Fitting a nanobody to a DUF1801 domain-containing protein

How do you cover a surface that is oily and polar at once? This site on a DUF1801 domain-containing protein mixes aromatic rings and methionines with histidines, lysines and an arginine, so a binder must bury hydrocarbon without stranding polar groups. Every structure and outcome here comes from computational prediction, with nothing measured in a laboratory.

Target: MPATIEEFNRGLDGTIAEVARKLEPLIGRGLPGSEAKVWHGHPVWFRGKDPLVGYKPYPRFVTLMFWQGQQFADPGDLKPASNQMAVIKYASPDEVDEAAVLEWARQAQSLAAE

Starting nanobody: QVQLQESGGGLVQAGGSLRLSCKASGISLSDYDMTWYRQAPGKERELVALIDFFGDTETVDSVKGRFTISRDNVQNTVYLEMNNLKPEDTAVYYCNAWSWENPPYYWGQGTQVTVSS

Here is the predicted structure of the unmutated complex.
């Protein structure tokens, strides 16, 4: 299993790889100081012990998930999931709204700092 | 205690059909991404079909048009309808329930599907 997010992303192919490569730097930019690692087989950004953001690739789409996403003041197109989480799915890199992803990561950063 | 129990496997002739079931206890499947995986002898386990927590489905290209995943939230069961089976579909089929919770996933024990020519 890949130990780093870079190694994880290198194992992806096609449009799924392109989505992951767009997401990784945007999430990192919005979460300065977070620890990013592969956790339970998927990329995850942590603050201390708390997971904040992760993504999981499937054959035809990538799910991006925020653990506190239902607490966001500006959730945009995120859809609520169980337990405070919110998610969005991307089938291609053209679907990634980079400004939205960066803003969601910044909202996650703000909630974690409280 | 969480349990996923697969059933419906067996021996079938090429061109035939099977319906696999994965019944869950201890969790509500509507909160999970549910997948069917398969593992043929000497190969890595591979994803075959997905129904996400929204109810949207995906299948891999090798089974597209032949396999259909579905979910019955009242019965807490996921199905894999397999039609026009081919010998290359021979494998142990596993049900998986995955969520972003910590710890994130459960596996069934598997059910054997054998397709003879």
């Amino acid at each position: 299993m890949p130990a780093t997010i870079e190694e994880f992303n290198r194992g992806l192919d096609g449009t799924i790889a392109e989505v992951a490569r767009k997401l990784e730097p945007l999430i990192g930019r919005g979460l300065p100081g977070s620890e990013a690692k592969v956790w339970h087989g998927h990329p995850v950004w942590f603050r201390g012990k708390d997971p904040l953001v992760g993504y999981k690739p499937y054959p035809r789409f990538v799910t991006l998930m925020f653990w506190q996403g239902q607490q966001f003041a500006d959730p945009g197109d995120l859809k609520p999931a169980s337990n405070q989480m919110a998610v969005i799915k991307y089938a291609s890199p053209d679907e990634v709204d980079e400004a939205a992803v960066l803003e969601w990561a910044r909202q996650a950063q703000s909630l974690a700092a409280e | 205690q969480v349990q996923l129990q697969e059933s419906g496997g067996g021996l079938v002739q090429a061109g035939g059909s099977l319906r696999l079931s994965c019944k869950a206890s201890g969790i509500s499947l509507s909160d999970y991404d549910m997948t069917w995986y398969r593992q043929a002898p000497g190969k890595e386990r591979e994803l075959v079909a997905l129904i996400d927590f929204f109810g949207d489905t995906e299948t891999v290209d090798s089974v597209k048009g032949r396999f259909t995943i579905s979910r019955d939230n009242v019965q807490n069961t996921v199905y894999l309808e397999m039609n026009n089976l081919k010998p290359e579909d021979t494998a142990v089929y596993y049900c998986n329930a995955w969520s972003w919770e910590n710890p994130p996933y459960y596996w069934g024990q598997g059910t054997q599907v054998t397709v003879s020519s």

Numbering runs sequentially along each chain, not by an antibody scheme. Mutations are always in the nanobody, whose binding loops are CDR1, CDR2 and CDR3. Each variant is compared with the working design, the best so far.

Q: Does W98R+E101Y make the nanobody stick better?

A: No, predicted binding is worse. In CDR3, W98 lies against target H42 and K56, while E101 hydrogen-bonds to target N83. The variant has no reliable pose, but arginine beside a lysine could bring repulsion.

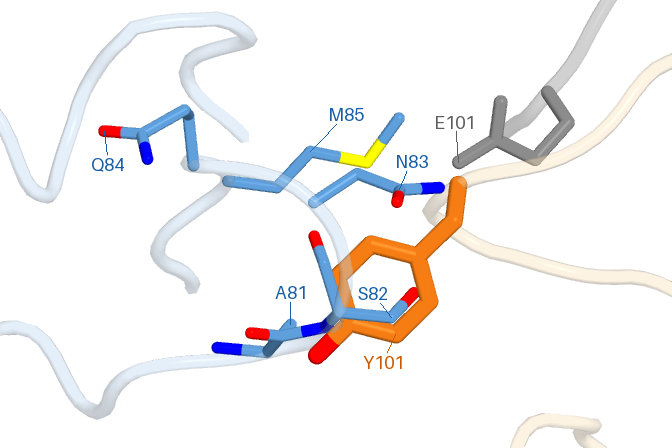
E101Y laid onto the earlier pose, with the old side chain gray, the new one orange and target residues, including N83 and M85, blue. Each close-up shows one of several predicted models, with close polar atoms joined by dashes; the discussion ignores those that don't recur across predictions.

Q: How does L50S+D56A alter the interaction?

A: The modelled interaction is diminished. CDR2 gives up a leucine touching target Y58 and F61, and a salt bridge to target K89. Either loss could matter, and the new arrangement is uncertain.

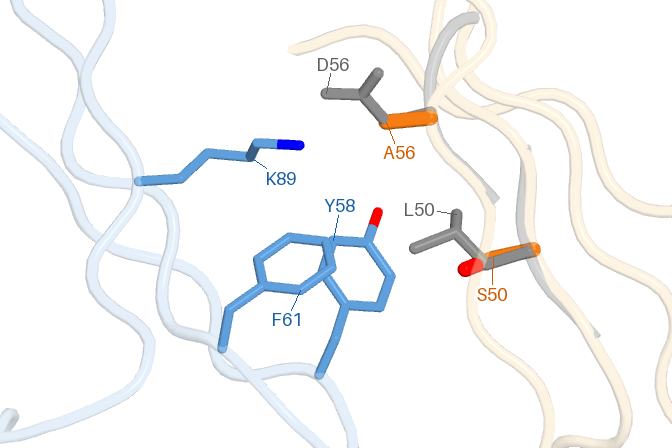
L50S+D56A laid onto the earlier pose, near target Y58, F61 and K89.

Q: Is binding preserved, improved or reduced following D33S+T35I+T59L?

A: Reduced, in the prediction. In CDR1, D33 hydrogen-bonds to target Y58 and T35 grazes it, while the backbone of CDR2's T59 bonds to target R60. Without a dependable new pose, we cannot apportion blame.

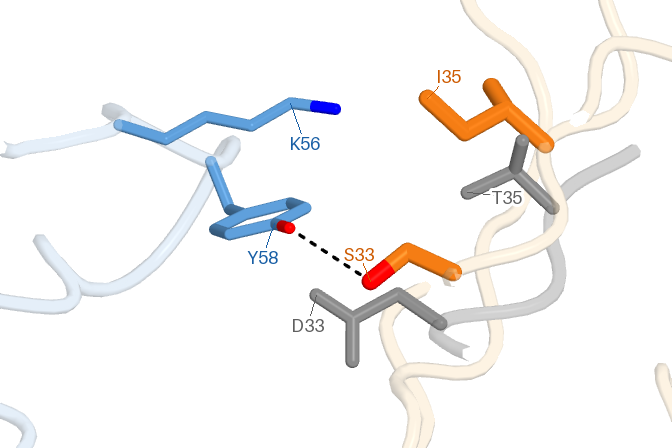
D33S+T35I beside target K56 and Y58.

Q: Should D33Y be avoided?

A: Yes, expected binding drops. The variant cannot be placed with confidence, but a bulky ring plausibly fails to reproduce aspartate's hydrogen bond to target Y58.

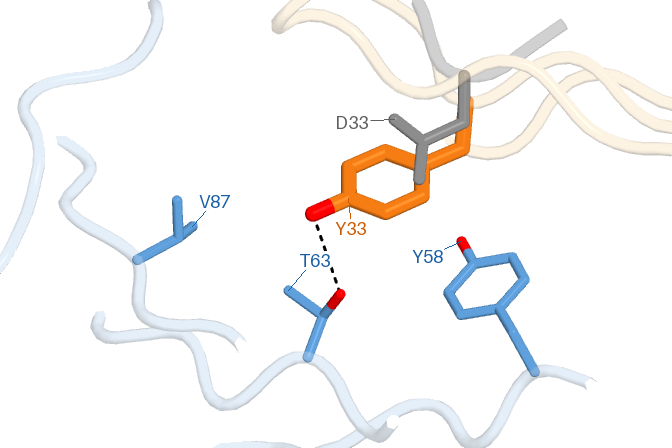
D33Y with target Y58, T63 and V87.

Q: With L50V+W100Y, would the nanobody hold on more firmly?

A: No, less firmly, as modelled. L50 meets target Y58 and F61, and CDR3's W100 spreads over a patch including target Y55, M65 and W67. Smaller side chains may leave gaps, though no trustworthy pose confirms this.

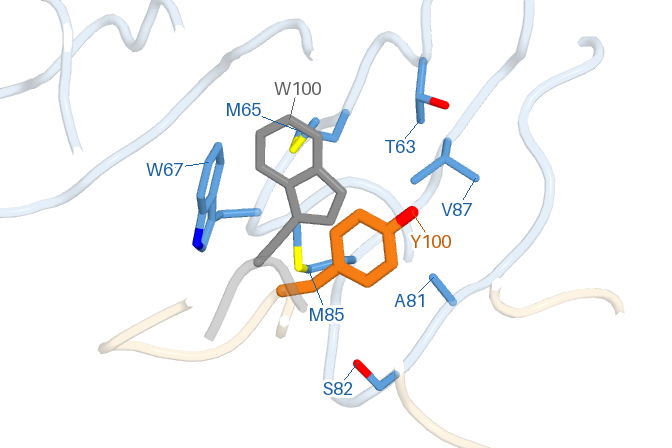
W100Y among target M65, W67, M85 and V87.

Q: What verdict would you give W98F?

A: Favourable: predicted binding rises sharply, and this becomes the working design. F98 still rests on target H42 and K56, and the nanobody's Y105 gains a hydrogen bond to that lysine. Perhaps the smaller ring keeps the packing while letting its neighbours settle.

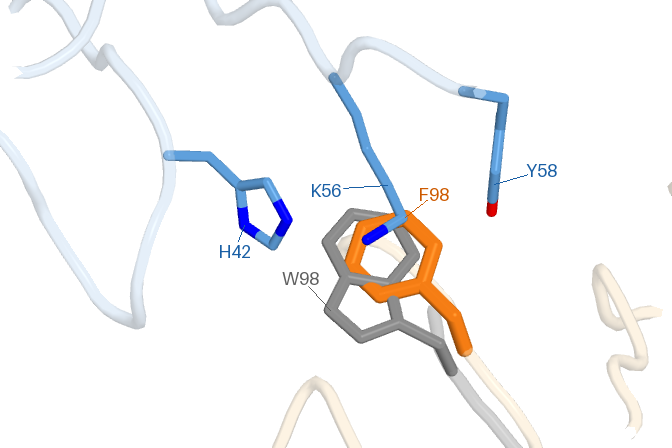
W98F beside target H42, K56 and Y58.

Q: Does D33Y+F98Y+E101Y improve the grip?

A: No, computed binding is far worse, with no reliable pose. The original residues engage target Y58, H42, K56, N83 and M85. D33Y has already hurt alone, so the other tyrosines cannot be judged separately.

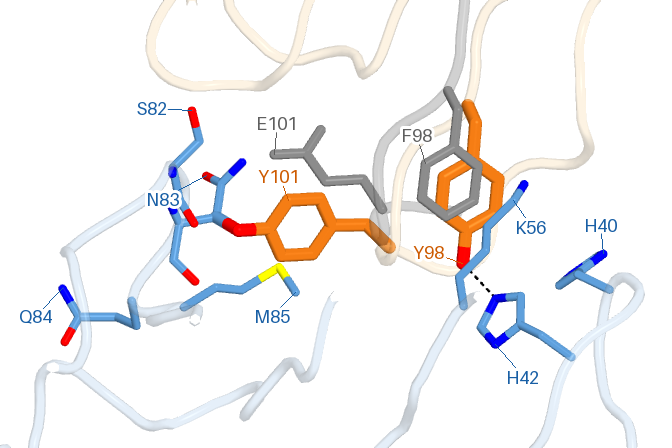
F98Y+E101Y with target H42, K56, N83 and M85.

Q: What does P103M+Y105D do to the interaction?

A: The predicted interaction is enhanced, and both CDR3 mutations are kept. P103 has no lasting contact, whereas M103 reaches target W39, H40 and W67. D105 only brushes target H42 and K56, losing tyrosine's hydrogen bonds to them. Flexible methionine nestling among rings may outweigh that loss.

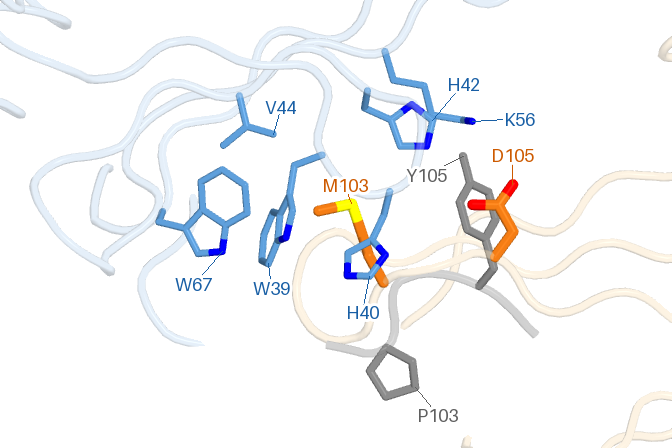
P103M+Y105D near target W39, H40, H42, K56 and W67.

Q: Does binding hold, rise or fall after E58I+E101H?

A: It is predicted to fall steeply. In CDR2, I58 still touches target F61 but forfeits glutamate's salt bridge to target R60. H101 keeps the hydrogen bond to target N83 but leaves target M85, and some packing on target Y58 and W67 disappears. Losing the charge pair is one plausible cause.

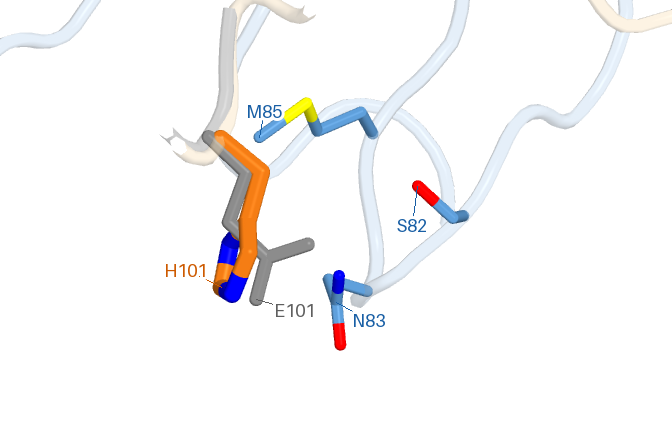
E101H beside target S82, N83 and M85.

Q: Is F98L a mutation to avoid?

A: Yes, modelled binding drops heavily, and the pose becomes uncertain. Leucine is hydrophobic too, which suggests that target H42 and K56 favour a flat aromatic face here.

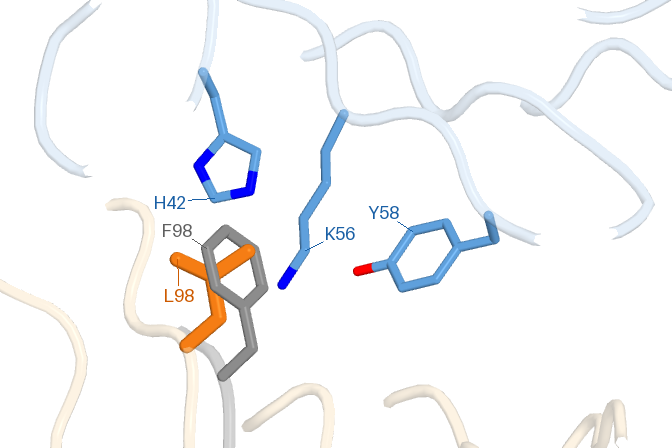
F98L with target H42, K56 and Y58.

Q: Would L50Q+F98L give a firmer hold?

A: No, a far weaker one is expected. Besides removing that ring, this swaps the leucine against target Y58 and F61 for a polar amide. No dependable pose emerges, and F98L alone could account for the decline.

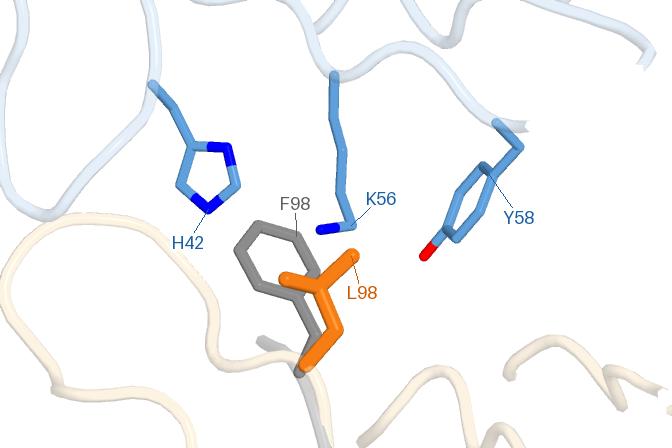
F98L laid onto the earlier pose, near target H42, K56 and Y58.

Q: How would you judge F53P+D105R?

A: Unfavourable: computed binding goes far down. In CDR2, proline abandons phenylalanine's contacts with target A81 and S82. Unlike the loosely engaged aspartate, R105 hydrogen-bonds to target H42 and the target H40 backbone, but it brings positive charge close to target K56. Repulsion, lost packing or both may outweigh the new bonds.

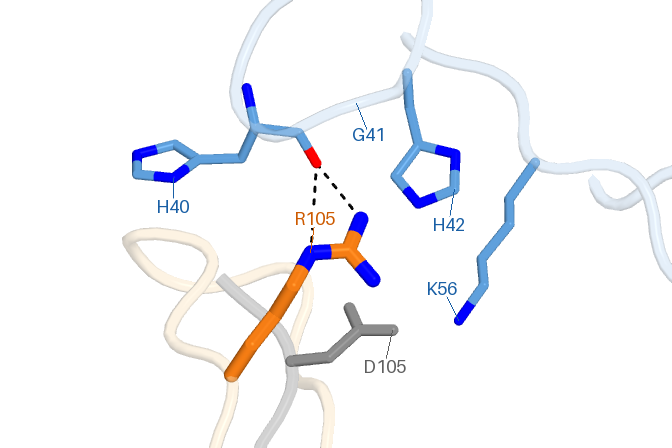
D105R beside target H40, H42 and K56.

Q: Does D31N+P104R help the nanobody stick?

A: Yes, predicted binding improves greatly, and both mutations join the working design. CDR3's R104 keeps proline's contact with target H40 and adds a hydrogen bond, which proline cannot donate. CDR1's position 31, previously unengaged, now skims target S82. Nanobody E101 gains a backbone hydrogen bond to target W67 while nanobody W100 loses that neighbour, so loop rearrangement may contribute.

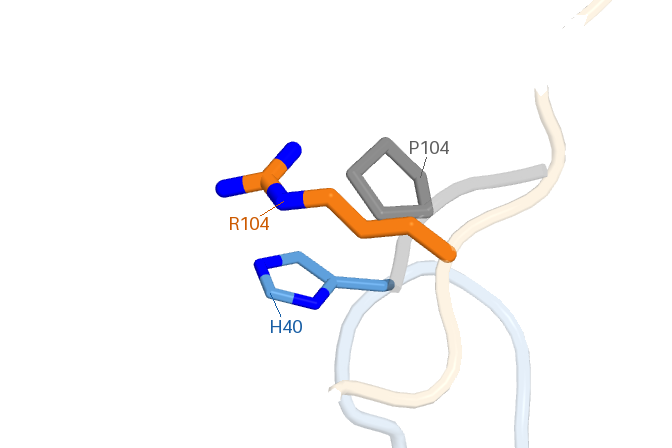
P104R beside target H40.

Q: How does the interaction respond to N31T+W100Y+N102M?

A: It is enhanced in the model, and all three carry forward. T31 settles against target S82. Y100 keeps target M65 and M85 but trades target Y55, K56 and T63 for A81 and V87. M102 retains a backbone hydrogen bond to target H40 and adds packing on target W39, although nanobody R104 loses its hydrogen bond. W100Y fares worse alongside L50V, so its value may depend on its company.

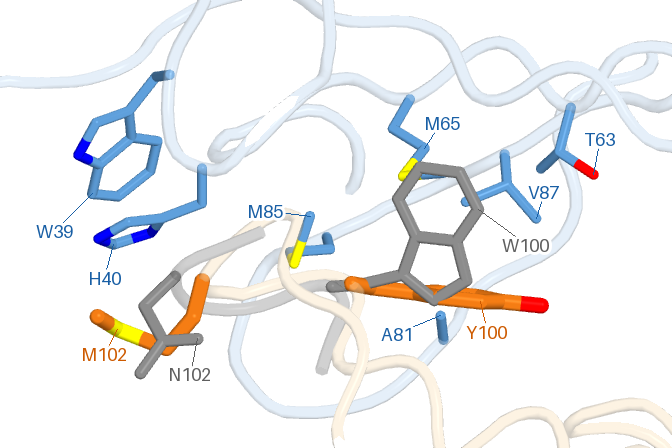
W100Y+N102M with target W39, H40, M65, M85 and V87.

Q: Following F53V+M103L, is binding preserved, improved or reduced?

A: Greatly reduced, by prediction. V53 no longer reaches target A81 and S82. L103 stays among the target's rings but loses methionine's contacts with target V44, G54 and Y55, and the backbone hydrogen bond to target H42. These shorter, branched side chains may lack the reach.

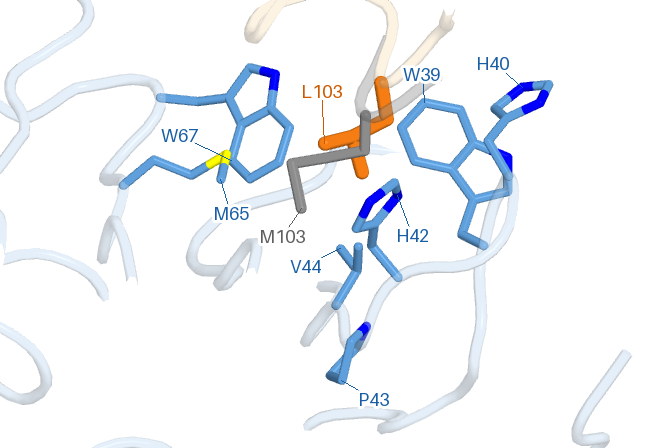
M103L among target W39, H42, V44, M65 and W67.

Q: Should we steer clear of M102T+R104P?

A: Yes, expected binding drops sharply. T102 loses methionine's contacts with target W39 and H40, while P104 still touches the latter. Nanobody M103 also loses its backbone bond to target H42, suggesting a disturbed CDR3 that a salt bridge from nanobody D56 to target K89 cannot offset.

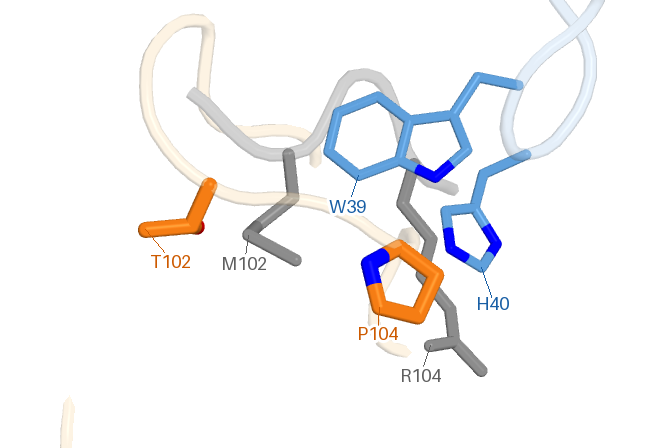
M102T+R104P beside target W39 and H40.

The best design carries D31T+W98F+W100Y+N102M+P103M+P104R+Y105D. Its interface is modelled with confidence, and it is predicted to bind far better than the start.

Final nanobody: QVQLQESGGGLVQAGGSLRLSCKASGISLSTYDMTWYRQAPGKERELVALIDFFGDTETVDSVKGRFTISRDNVQNTVYLEMNNLKPEDTAVYYCNAFSYEMMRDYWGQGTQVTVSS

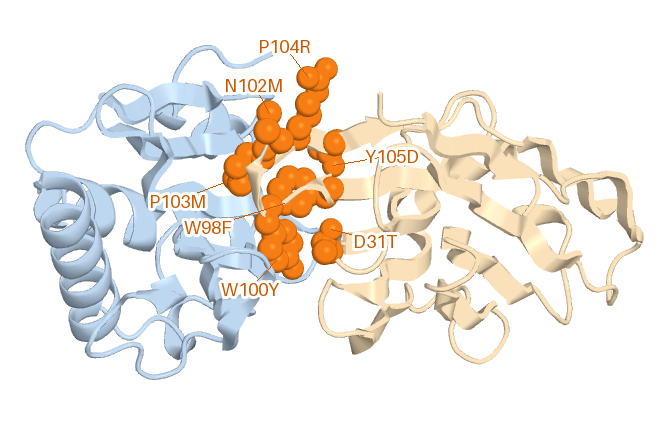
The whole final complex, with the target pale blue, the nanobody pale orange and side chains that differ from the start as orange spheres.

So what does this target want? In CDR3, the predictions most clearly favour phenylalanine at 98, against target H42 and K56, where single mutations show it beating both tryptophan and leucine. With less certainty, because the mutations come in groups, they favour flexible methionines at 102 and 103 around target W39, an aromatic ring at 100 over target M65 and M85, and arginine at 104 against target H40. Polar contacts complete the loop: E101 bonds to target N83, and D105 ends up paired with target K56.

Elsewhere in the nanobody, the predictions favour keeping the small, hydrogen-bonding D33 and the hydrophobic L50 against target Y58, the ring of F53 on target A81 and S82, and acidic residues facing target K89 and R60, supplied in the final design by D52 and D61. They argue against tyrosine at 33 and leucine at 98 and, more tentatively, against shortening 53, 102 or 103, removing the acid at 58, or placing positive charge beside target K56.